Q: The target is the ribonuclease VapC from Pseudomonadota: MIILDTNVVSELMKAEPDEQVIAWLGQQPVASLFTTTITQAEIFYGLSLLPEGRRKQALLEAANLMFIEDLADRILSFDASAAMSYSDILGERRRAGKTMSQFNAQIAAIAQSRGAKLATRNVKDFIDSGIDIVDPWRR

The starting binder is a nanobody, numbered sequentially: EVQLVESGGGLVQPGGSLTLSCAASGFTFSSYGMAWYRQAPGKKRELVAFISSDGSTRYMDSVKGRFTISRDNAKNSVYLQMNSLRAEDTAVYYCAAREFFVNSYSWGQGTLVTVSS

Here is the predicted structure of the unmutated complex.
């Protein structure tokens, strides 16, 4: 199980995604790829801030294809199991002298509660969280 | 090159049934999501039914319980079983194919379904 963080999902929505990210994605079993409702919220909120036009419409279409079709039934919620992991995640970061955003802590908690890897470009935001991290941009 | 050829359209009475077929070639069919879209005169093309590469399905609300999408990966084919047809189901029906995480569909040329007395 690999959870795609917001920056990975955003990259895949581009007209010309990074070739390394595409190659990495193609090596993963489709059934192993998940995301979160936190990422869904961040993506659609970010799109709501764009000025009306063809770029916004293209990104909304890409997001709808991705969340409705590609990731259907693979969008994980922040549930009670993840809530129990949340305090452990923040405790690990606090002991390392690091802060973590509430959104990042929730994503990390979902990943830990499921024994999942997290795919992200922002490795520093999740290091010392007690979860396995993969950077799709690194060879 | 992706090629999609629809068949099975025609004239049918209200309450009748029809099966649409789409023969696919030029790609690894088992790894693609497949869909049926329709376009009535003067309207935008709309999603009718979708089936993922793993067999998960999704339907527009107005066709739930009446239409069934299915796929046969051995025959590189996708089907739409349409039951309890209504006049508002009259449209050109398009087969569509998309690889996982690709941002656009490839389209067939369409098959006309007319529901009329």
């Amino acid at each position: 199980m690999i959870i795609l963080d917001t920056n990975v999902v955003s990259e895949l929505m581009k007209a010309e995604p990074d070739e390394q990210v595409i190659a990495w994605l193609g090596q993963q079993p489709v059934a192993s790829l998940f995301t979160t409702t936190i990422t869904q919220a961040e993506i659609f909120y970010g799109l709501s801030l764009l000025p009306e036009g063809r770029r916004k419409q293209a990104l909304l279409e890409a997001a709808n294809l991705m969340f409705i079709e590609d990731l259907a039934d693979r969008i994980l919620s922040f549930d009670a199991s993840a809530a129990m992991s949340y305090s452990d995640i923040l405790g690990e970061r606090r002991r390392a002298g690091k802060t973590m955003s509430q959104f990042n802590a929730q994503i990390a908690a979902i990943a830990q509660s499921r024994g999942a890897k997290l795919a992200t470009r922002n490795v520093k935001d999740f290091i010392d969280s007690g979860i396995d991290i993969v950077d799709p941009w690194r060879r | 090159e992706v090629q999609l050829v629809e068949s099975g359209g025609g004239l049918v009475q209200p309450g009748g049934s029809l099966t649409l077929s789409c023969a696919a070639s030029g790609f690894t069919f088992s790894s693609y999501g497949m869909a049926w879209y329709r376009q009535a005169p003067g309207k935008k093309r709309e999603l009718v039914a979708f089936i993922s590469s793993d067999g998960s399905t999704r339907y527009m609300d107005s066709v739930k319980g009446r239409f069934t999408i299915s796929r046969d990966n051995a025959k590189n084919s996708v089907y739409l079983q349409m039951n309890s047809l209504r006049a508002e189901d009259t449209a050109v029906y398009y087969c569509a194919a998309r690889e996982f995480f690709v941002n656009s569909y490839s389209w067939g040329q369409g098959t006309l379904v007319t529901v009329s007395s």

A: All structures and outcomes here come from computational prediction, and none is measured.

Q: What happens with asparagine in place of the binder's Ser52 and isoleucine in place of Tyr105?

A: Ser52 has no steady contact, while Tyr105 rests against the target's Glu69 and hydrogen-bonds to it. The variant ranks lower than the start, which remains the running best. It has no reliably predicted pose, so contacts cannot explain the drop.

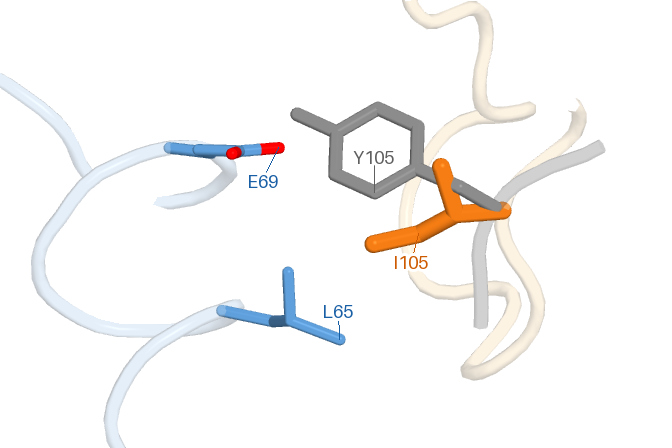
Isoleucine (orange) in place of Tyr105 (gray), with the target's Leu65 and Glu69 in blue. The close-ups each come from a single predicted structure, whose polar contacts are dashed; the description keeps to bonds found in a majority of the models.

Q: How about tyrosine in place of Phe50 and methionine in place of Arg98?

A: Phe50 touches the target's Glu69, and Arg98 lies against the target's Leu65 while forming salt bridges with Glu69 and Asp70. This variant is far less likely to bind, by the model. Its placement is uncertain. Losing the positive charge beside those acids is a plausible cause, though the tyrosine may contribute.

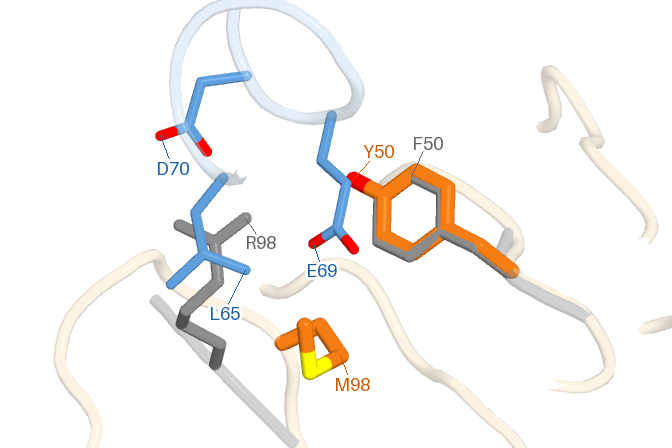
Methionine in place of Arg98 and tyrosine in place of Phe50, overlaid on the earlier pose near target Leu65, Glu69 and Asp70.

Q: And leucine in place of Phe100, with aspartate in place of Val102?

A: In the binder's CDR3 loop, Phe100 contacts the target's Val30 and Asp70, and Val102 grazes its Leu65. The ranking hardly moves, so neither edit is kept. Both new residues keep the old contacts, suggesting that position 100 needs no aromatic ring.

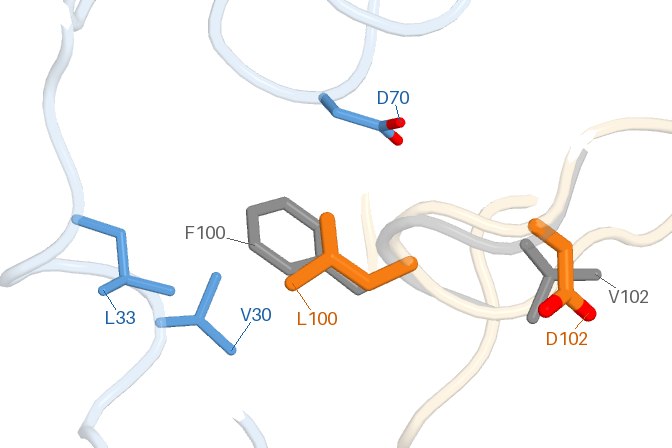
Leucine in place of Phe100 and aspartate in place of Val102, with target Val30, Leu33 and Asp70.

Q: What about proline in place of Phe100 and serine in place of Val102?

A: Again, Phe100 starts against the target's Val30 and Asp70, and Val102 just reaches its Leu65. This pair ranks higher and becomes the running best. Pro100 keeps the Val30 contact, and Ser102 stays peripheral. The binder's Phe101 gains the target's Leu33, and Tyr105 its Leu65, but the previous variant shows those gains too. Proline may instead help by stiffening the loop, although its effect cannot be separated from serine's.

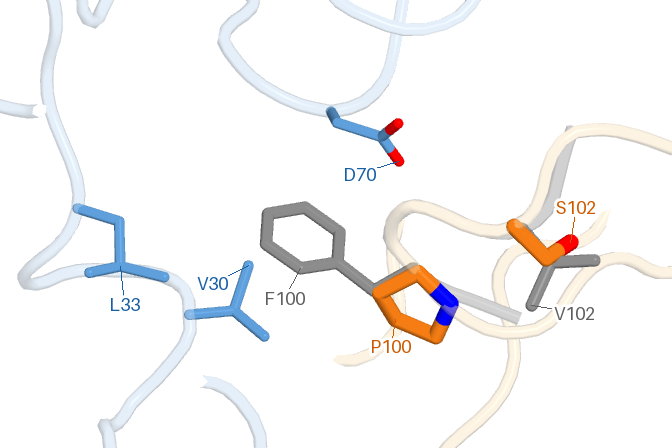
Proline in place of Phe100 and serine in place of Val102, with target Val30, Leu33 and Asp70.

Q: What comes of serine in place of Gly33 and glutamate in place of Asp54?

A: Gly33 has no stable partner, and Asp54 now only brushes the target's Ala31 and Arg74. The variant outperforms the running best in silico, and both edits carry forward. Glu54 lies against the target's Val30 and Ala31 and hydrogen-bonds to the Ala31 backbone. Its longer reach may help, though Ser33, without a steady contact, could act indirectly.

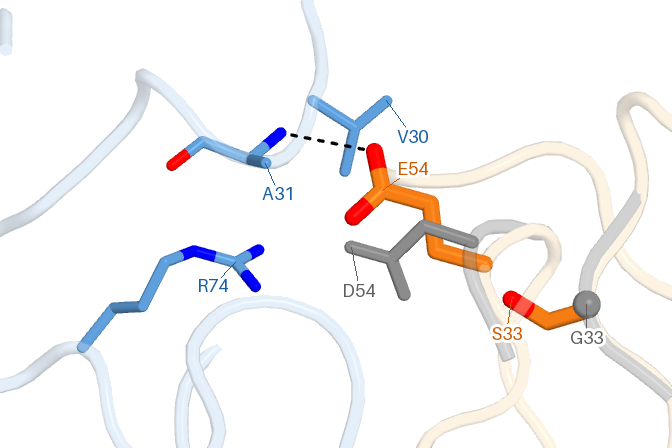
Glutamate in place of Asp54 and serine in place of Gly33, with target Val30, Ala31 and Arg74.

Q: How does glycine in place of Arg58 fare, with glutamate in place of Ser104?

A: Arg58 touches the target's Ile68 and hydrogen-bonds to its backbone, while Ser104 skims the target's Leu65. The variant ranks about level, and the running best stands. Neither new residue holds a contact, but the binder's Phe50 gains the target's Ile68 and Ala72, perhaps offsetting the loss.

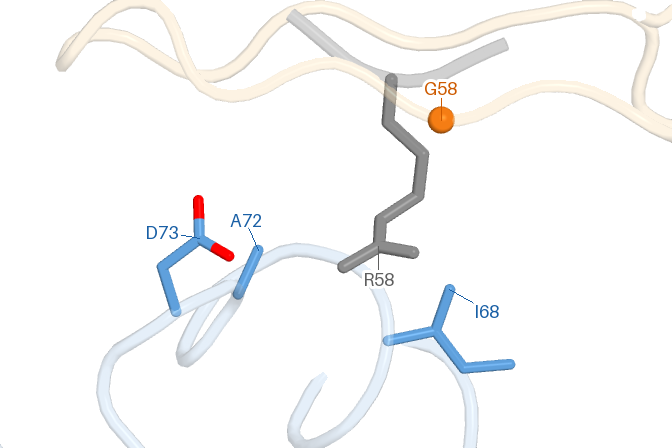
Glycine in place of Arg58, near target Ile68, Ala72 and Asp73.

Q: And glycine in place of Arg58 with asparagine in place of Ser52?

A: Arg58 still holds the target's Ile68, and Ser52 has no lasting contact. By the model, this combination is more likely to bind, making it the running best. Asn52 hydrogen-bonds to the backbone of the target's Glu69, and the binder's Ser56 to the target's Asp73. As in the previous variant, Phe50 gains packing and Glu54 loses its backbone bond. The comparison suggests that asparagine helps in this setting, although the two variants also differ at position 104.

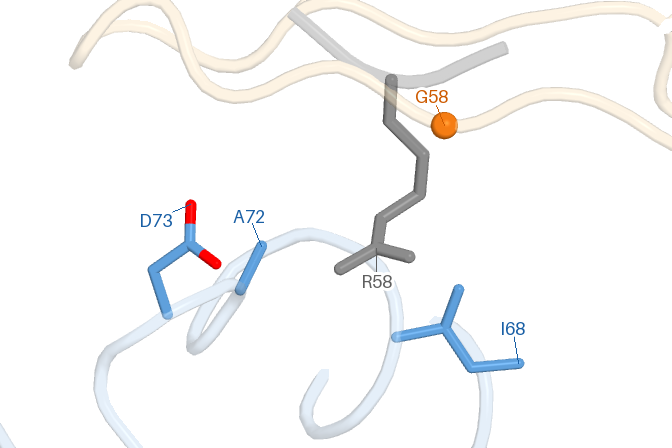
Glycine in place of Arg58, with target Ile68, Ala72 and Asp73.

Q: What about valine in place of Phe50 and alanine in place of Arg98?

A: Phe50 now covers the target's Ile68, Glu69 and Ala72, and Arg98 still engages its Leu65, Glu69 and Asp70. The variant ranks far lower and is dropped. No dependable pose emerges. The smaller side chains probably give up both packing and salt bridges, with each edit's share unknown.

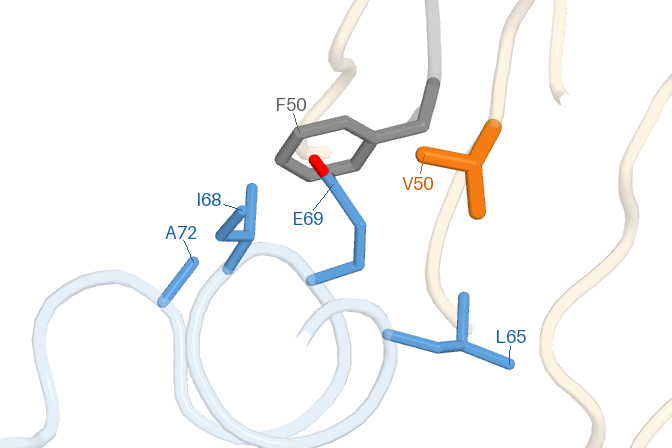
Valine in place of Phe50, with target Leu65, Ile68, Glu69 and Ala72.

Q: What follows from glycine in place of Ser53 and valine in place of Tyr105?

A: Ser53 grazes the target's Val30, while Tyr105 touches its Leu65 and hydrogen-bonds to its Glu69. The variant is about as likely to bind, by the model, and is not kept. Neither replacement makes steady contact, but the binder's Ser33 picks up a hydrogen bond to Glu69, which may compensate for the tyrosine.

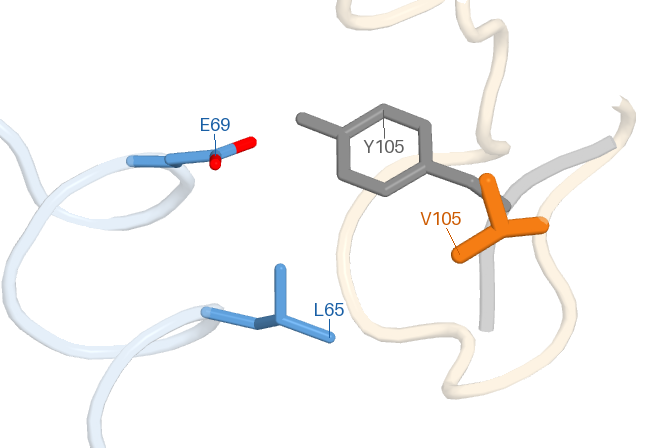
Valine in place of Tyr105, near target Leu65 and Glu69.

Q: And lysine in place of Ser56, with valine in place of Phe101?

A: Ser56 hydrogen-bonds to the target's Asp73. Phe101 nestles among the target's Leu25, Leu33, Met66, Asp70 and Leu71, with a backbone hydrogen bond to Asp70. This pair underperforms heavily in silico and is discarded. The pose is unresolved, but valine is probably too short to fill that largely hydrophobic pocket. Lysine may add its own cost.

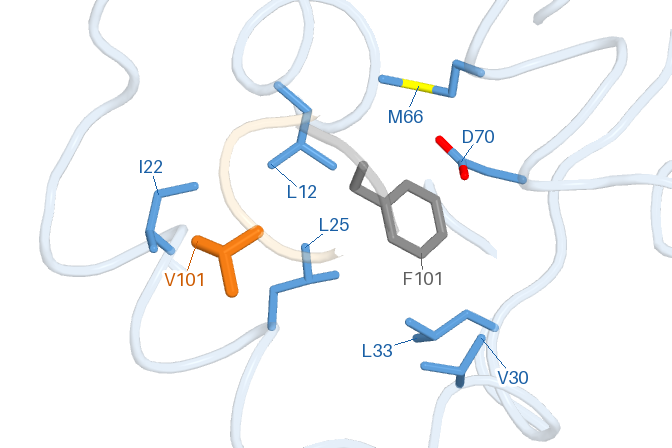
Valine in place of Phe101, overlaid on the earlier pose with target Leu25, Leu33, Met66 and Asp70.

Q: How about arginine in place of Pro100 and methionine in place of Phe101?

A: Pro100 lightly touches the target's Val30 and Asp70, and Phe101 fills the same pocket. The result ranks far below the running best, which stays. Arg100 contacts Val30 and hydrogen-bonds to the target's backbone at Leu25 and Gln28. Met101 keeps most pocket contacts but misses the target's Leu33. A flexible chain may fill the space less well than a ring, or the loop may loosen without proline.

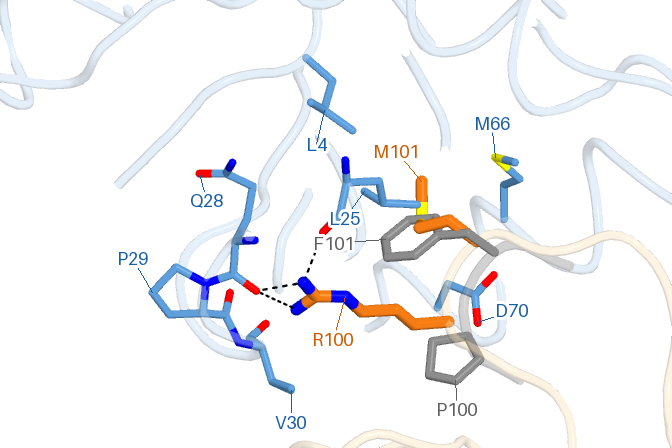
Methionine in place of Phe101 and arginine in place of Pro100, with target Leu25, Gln28, Val30, Met66 and Asp70.

Q: What does isoleucine in place of both Asn103 and Tyr105 do?

A: Asn103 hydrogen-bonds to the target's backbone at Met13 and Lys14, and Tyr105 meets its Leu65 and Glu69. The variant ranks higher and takes over as the running best. Ile103 settles against the target's Met13 and Ala62, Ile105 against its Leu65, and the binder's Phe101 gains the target's Leu12. Nonpolar packing seems to suit this patch better than the lost hydrogen bonds. Asn52 and Ile105, which together lower the starting design's rank, are now both present, so context appears to matter.

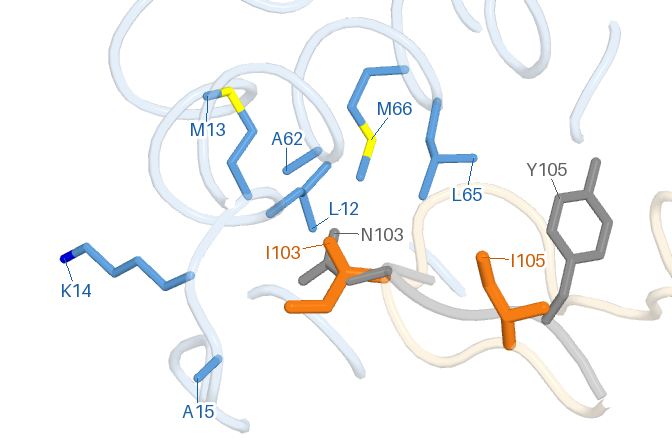
Isoleucine in place of Asn103 and Tyr105, with target Leu12, Met13, Lys14, Ala62 and Leu65.

Q: And isoleucine in place of Glu54, with aspartate in place of Ile103?

A: Glu54 rests on the target's Val30 and Ala31, and Ile103 on its Met13 and Ala62. Binding is less likely, by the model, so neither edit stays. Ile54 keeps the old contacts and adds the target's Arg74, whereas Asp103 scarcely reaches Ala62 and Leu65. Putting a charge at that nonpolar patch is the likelier cause.

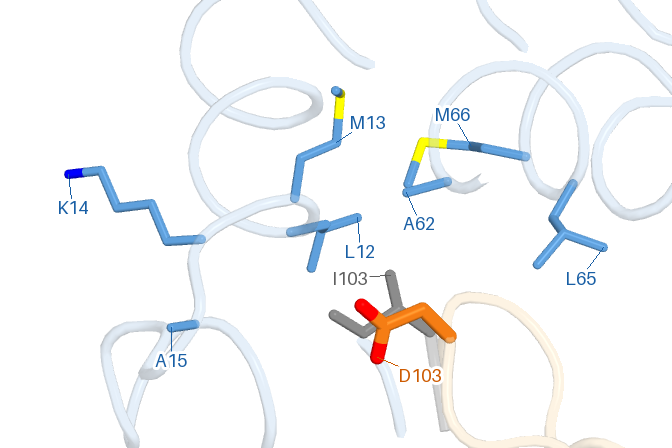
Aspartate in place of Ile103, near target Met13, Ala62 and Leu65.

Q: What about arginine in place of Ser56 and proline in place of Ile103?

A: Ser56 bonds to the target's Asp73, and Ile103 lies against its Met13 and Ala62. The variant underperforms in silico, leaving the running best unchanged. Arg56 touches the target's Ala72 and forms a salt bridge with Asp73, but approaches its positively charged Arg74. Pro103 makes only glancing contacts. Repulsion, lost packing or both could outweigh the new bridge.

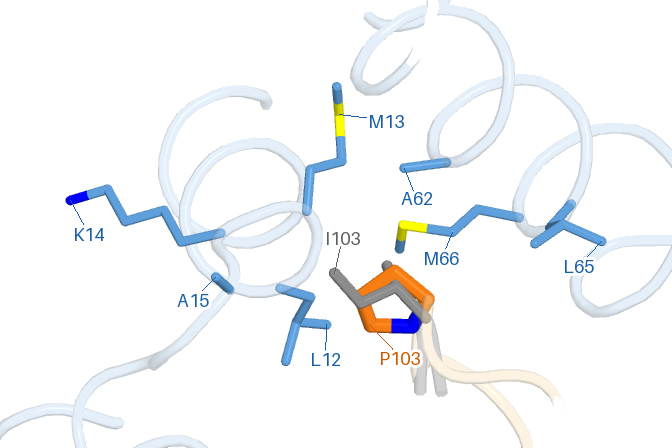
Proline in place of Ile103, with target Leu12, Met13, Lys14, Ala62 and Leu65.

Q: How do alanine in place of Glu54 and valine in place of Arg98 fare?

A: Glu54 contacts the target's Val30 and Ala31, while Arg98 touches its Leu65 and pairs with its Glu69 and Asp70. The rank falls sharply, and the edits are dropped. The binder cannot be placed reliably, as in the other variants lacking Arg98. That pattern points to the salt bridges, although each case includes a second edit.

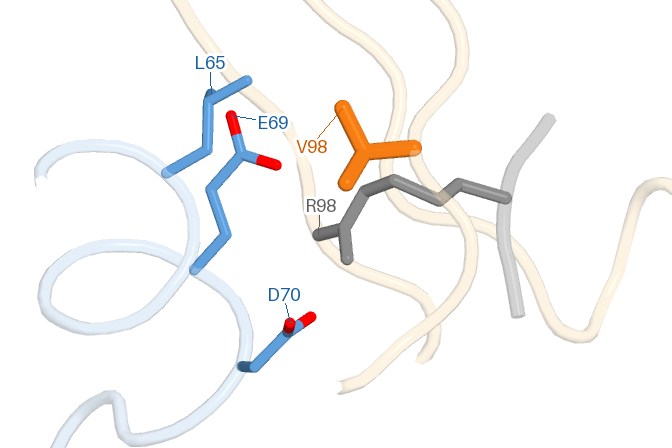
Valine in place of Arg98, near target Leu65, Glu69 and Asp70.

Q: And phenylalanine in place of Ser56, with proline in place of Phe101?

A: Ser56 bonds to the target's Asp73, and Phe101 occupies the pocket, its backbone bonded to the target's Asp70. This variant ranks far lower and is set aside. Phe56 lies on the target's Ala72 and Asp73, while Pro101 retains only its Leu12 and Leu25. Proline lacks both the bulky aromatic ring and a backbone hydrogen to donate, which probably explains much of the loss.

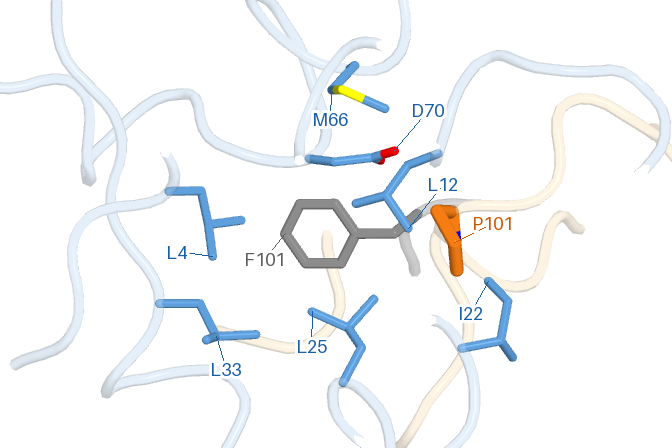
Proline in place of Phe101, with target Leu12, Leu25, Leu33, Met66 and Asp70.

Q: Which design is best overall?

A: It is the variant that introduces Ile103 and Ile105, which also carries Ser33, Asn52, Glu54, Gly58, Pro100 and Ser102. It ranks far higher than the start, with a confidently predicted interface. Its sequence is: EVQLVESGGGLVQPGGSLTLSCAASGFTFSSYSMAWYRQAPGKKRELVAFINSEGSTGYMDSVKGRFTISRDNAKNSVYLQMNSLRAEDTAVYYCAAREPFSISISWGQGTLVTVSS

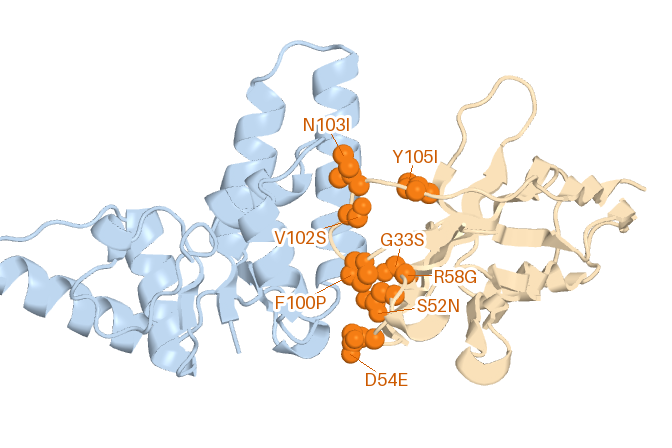
The final complex, with the target pale blue, the binder pale orange and side chains that differ from the start as orange spheres.

Q: What does this target want from a binder?

A: The predictions favor a CDR3 with phenylalanine at 101, filling the pocket lined by the target's Leu12, Leu25, Leu33, Met66 and Leu71, and arginine at 98, pairing with its Glu69 and Asp70. Around these, they favor proline at 100 and nonpolar packing from isoleucines at 103 and 105, with 105 apparently more tolerant.

In CDR2, they favor Phe50 across the target's Ile68, Glu69 and Ala72, a side chain at 54 that reaches its Val30 and Ala31, and small hydrogen-bonding residues at 52 and 56. Since the edits come in pairs, individual roles remain inferences, but the changes to avoid are removing Arg98, replacing the ring of Phe101, and putting aspartate or proline at 103.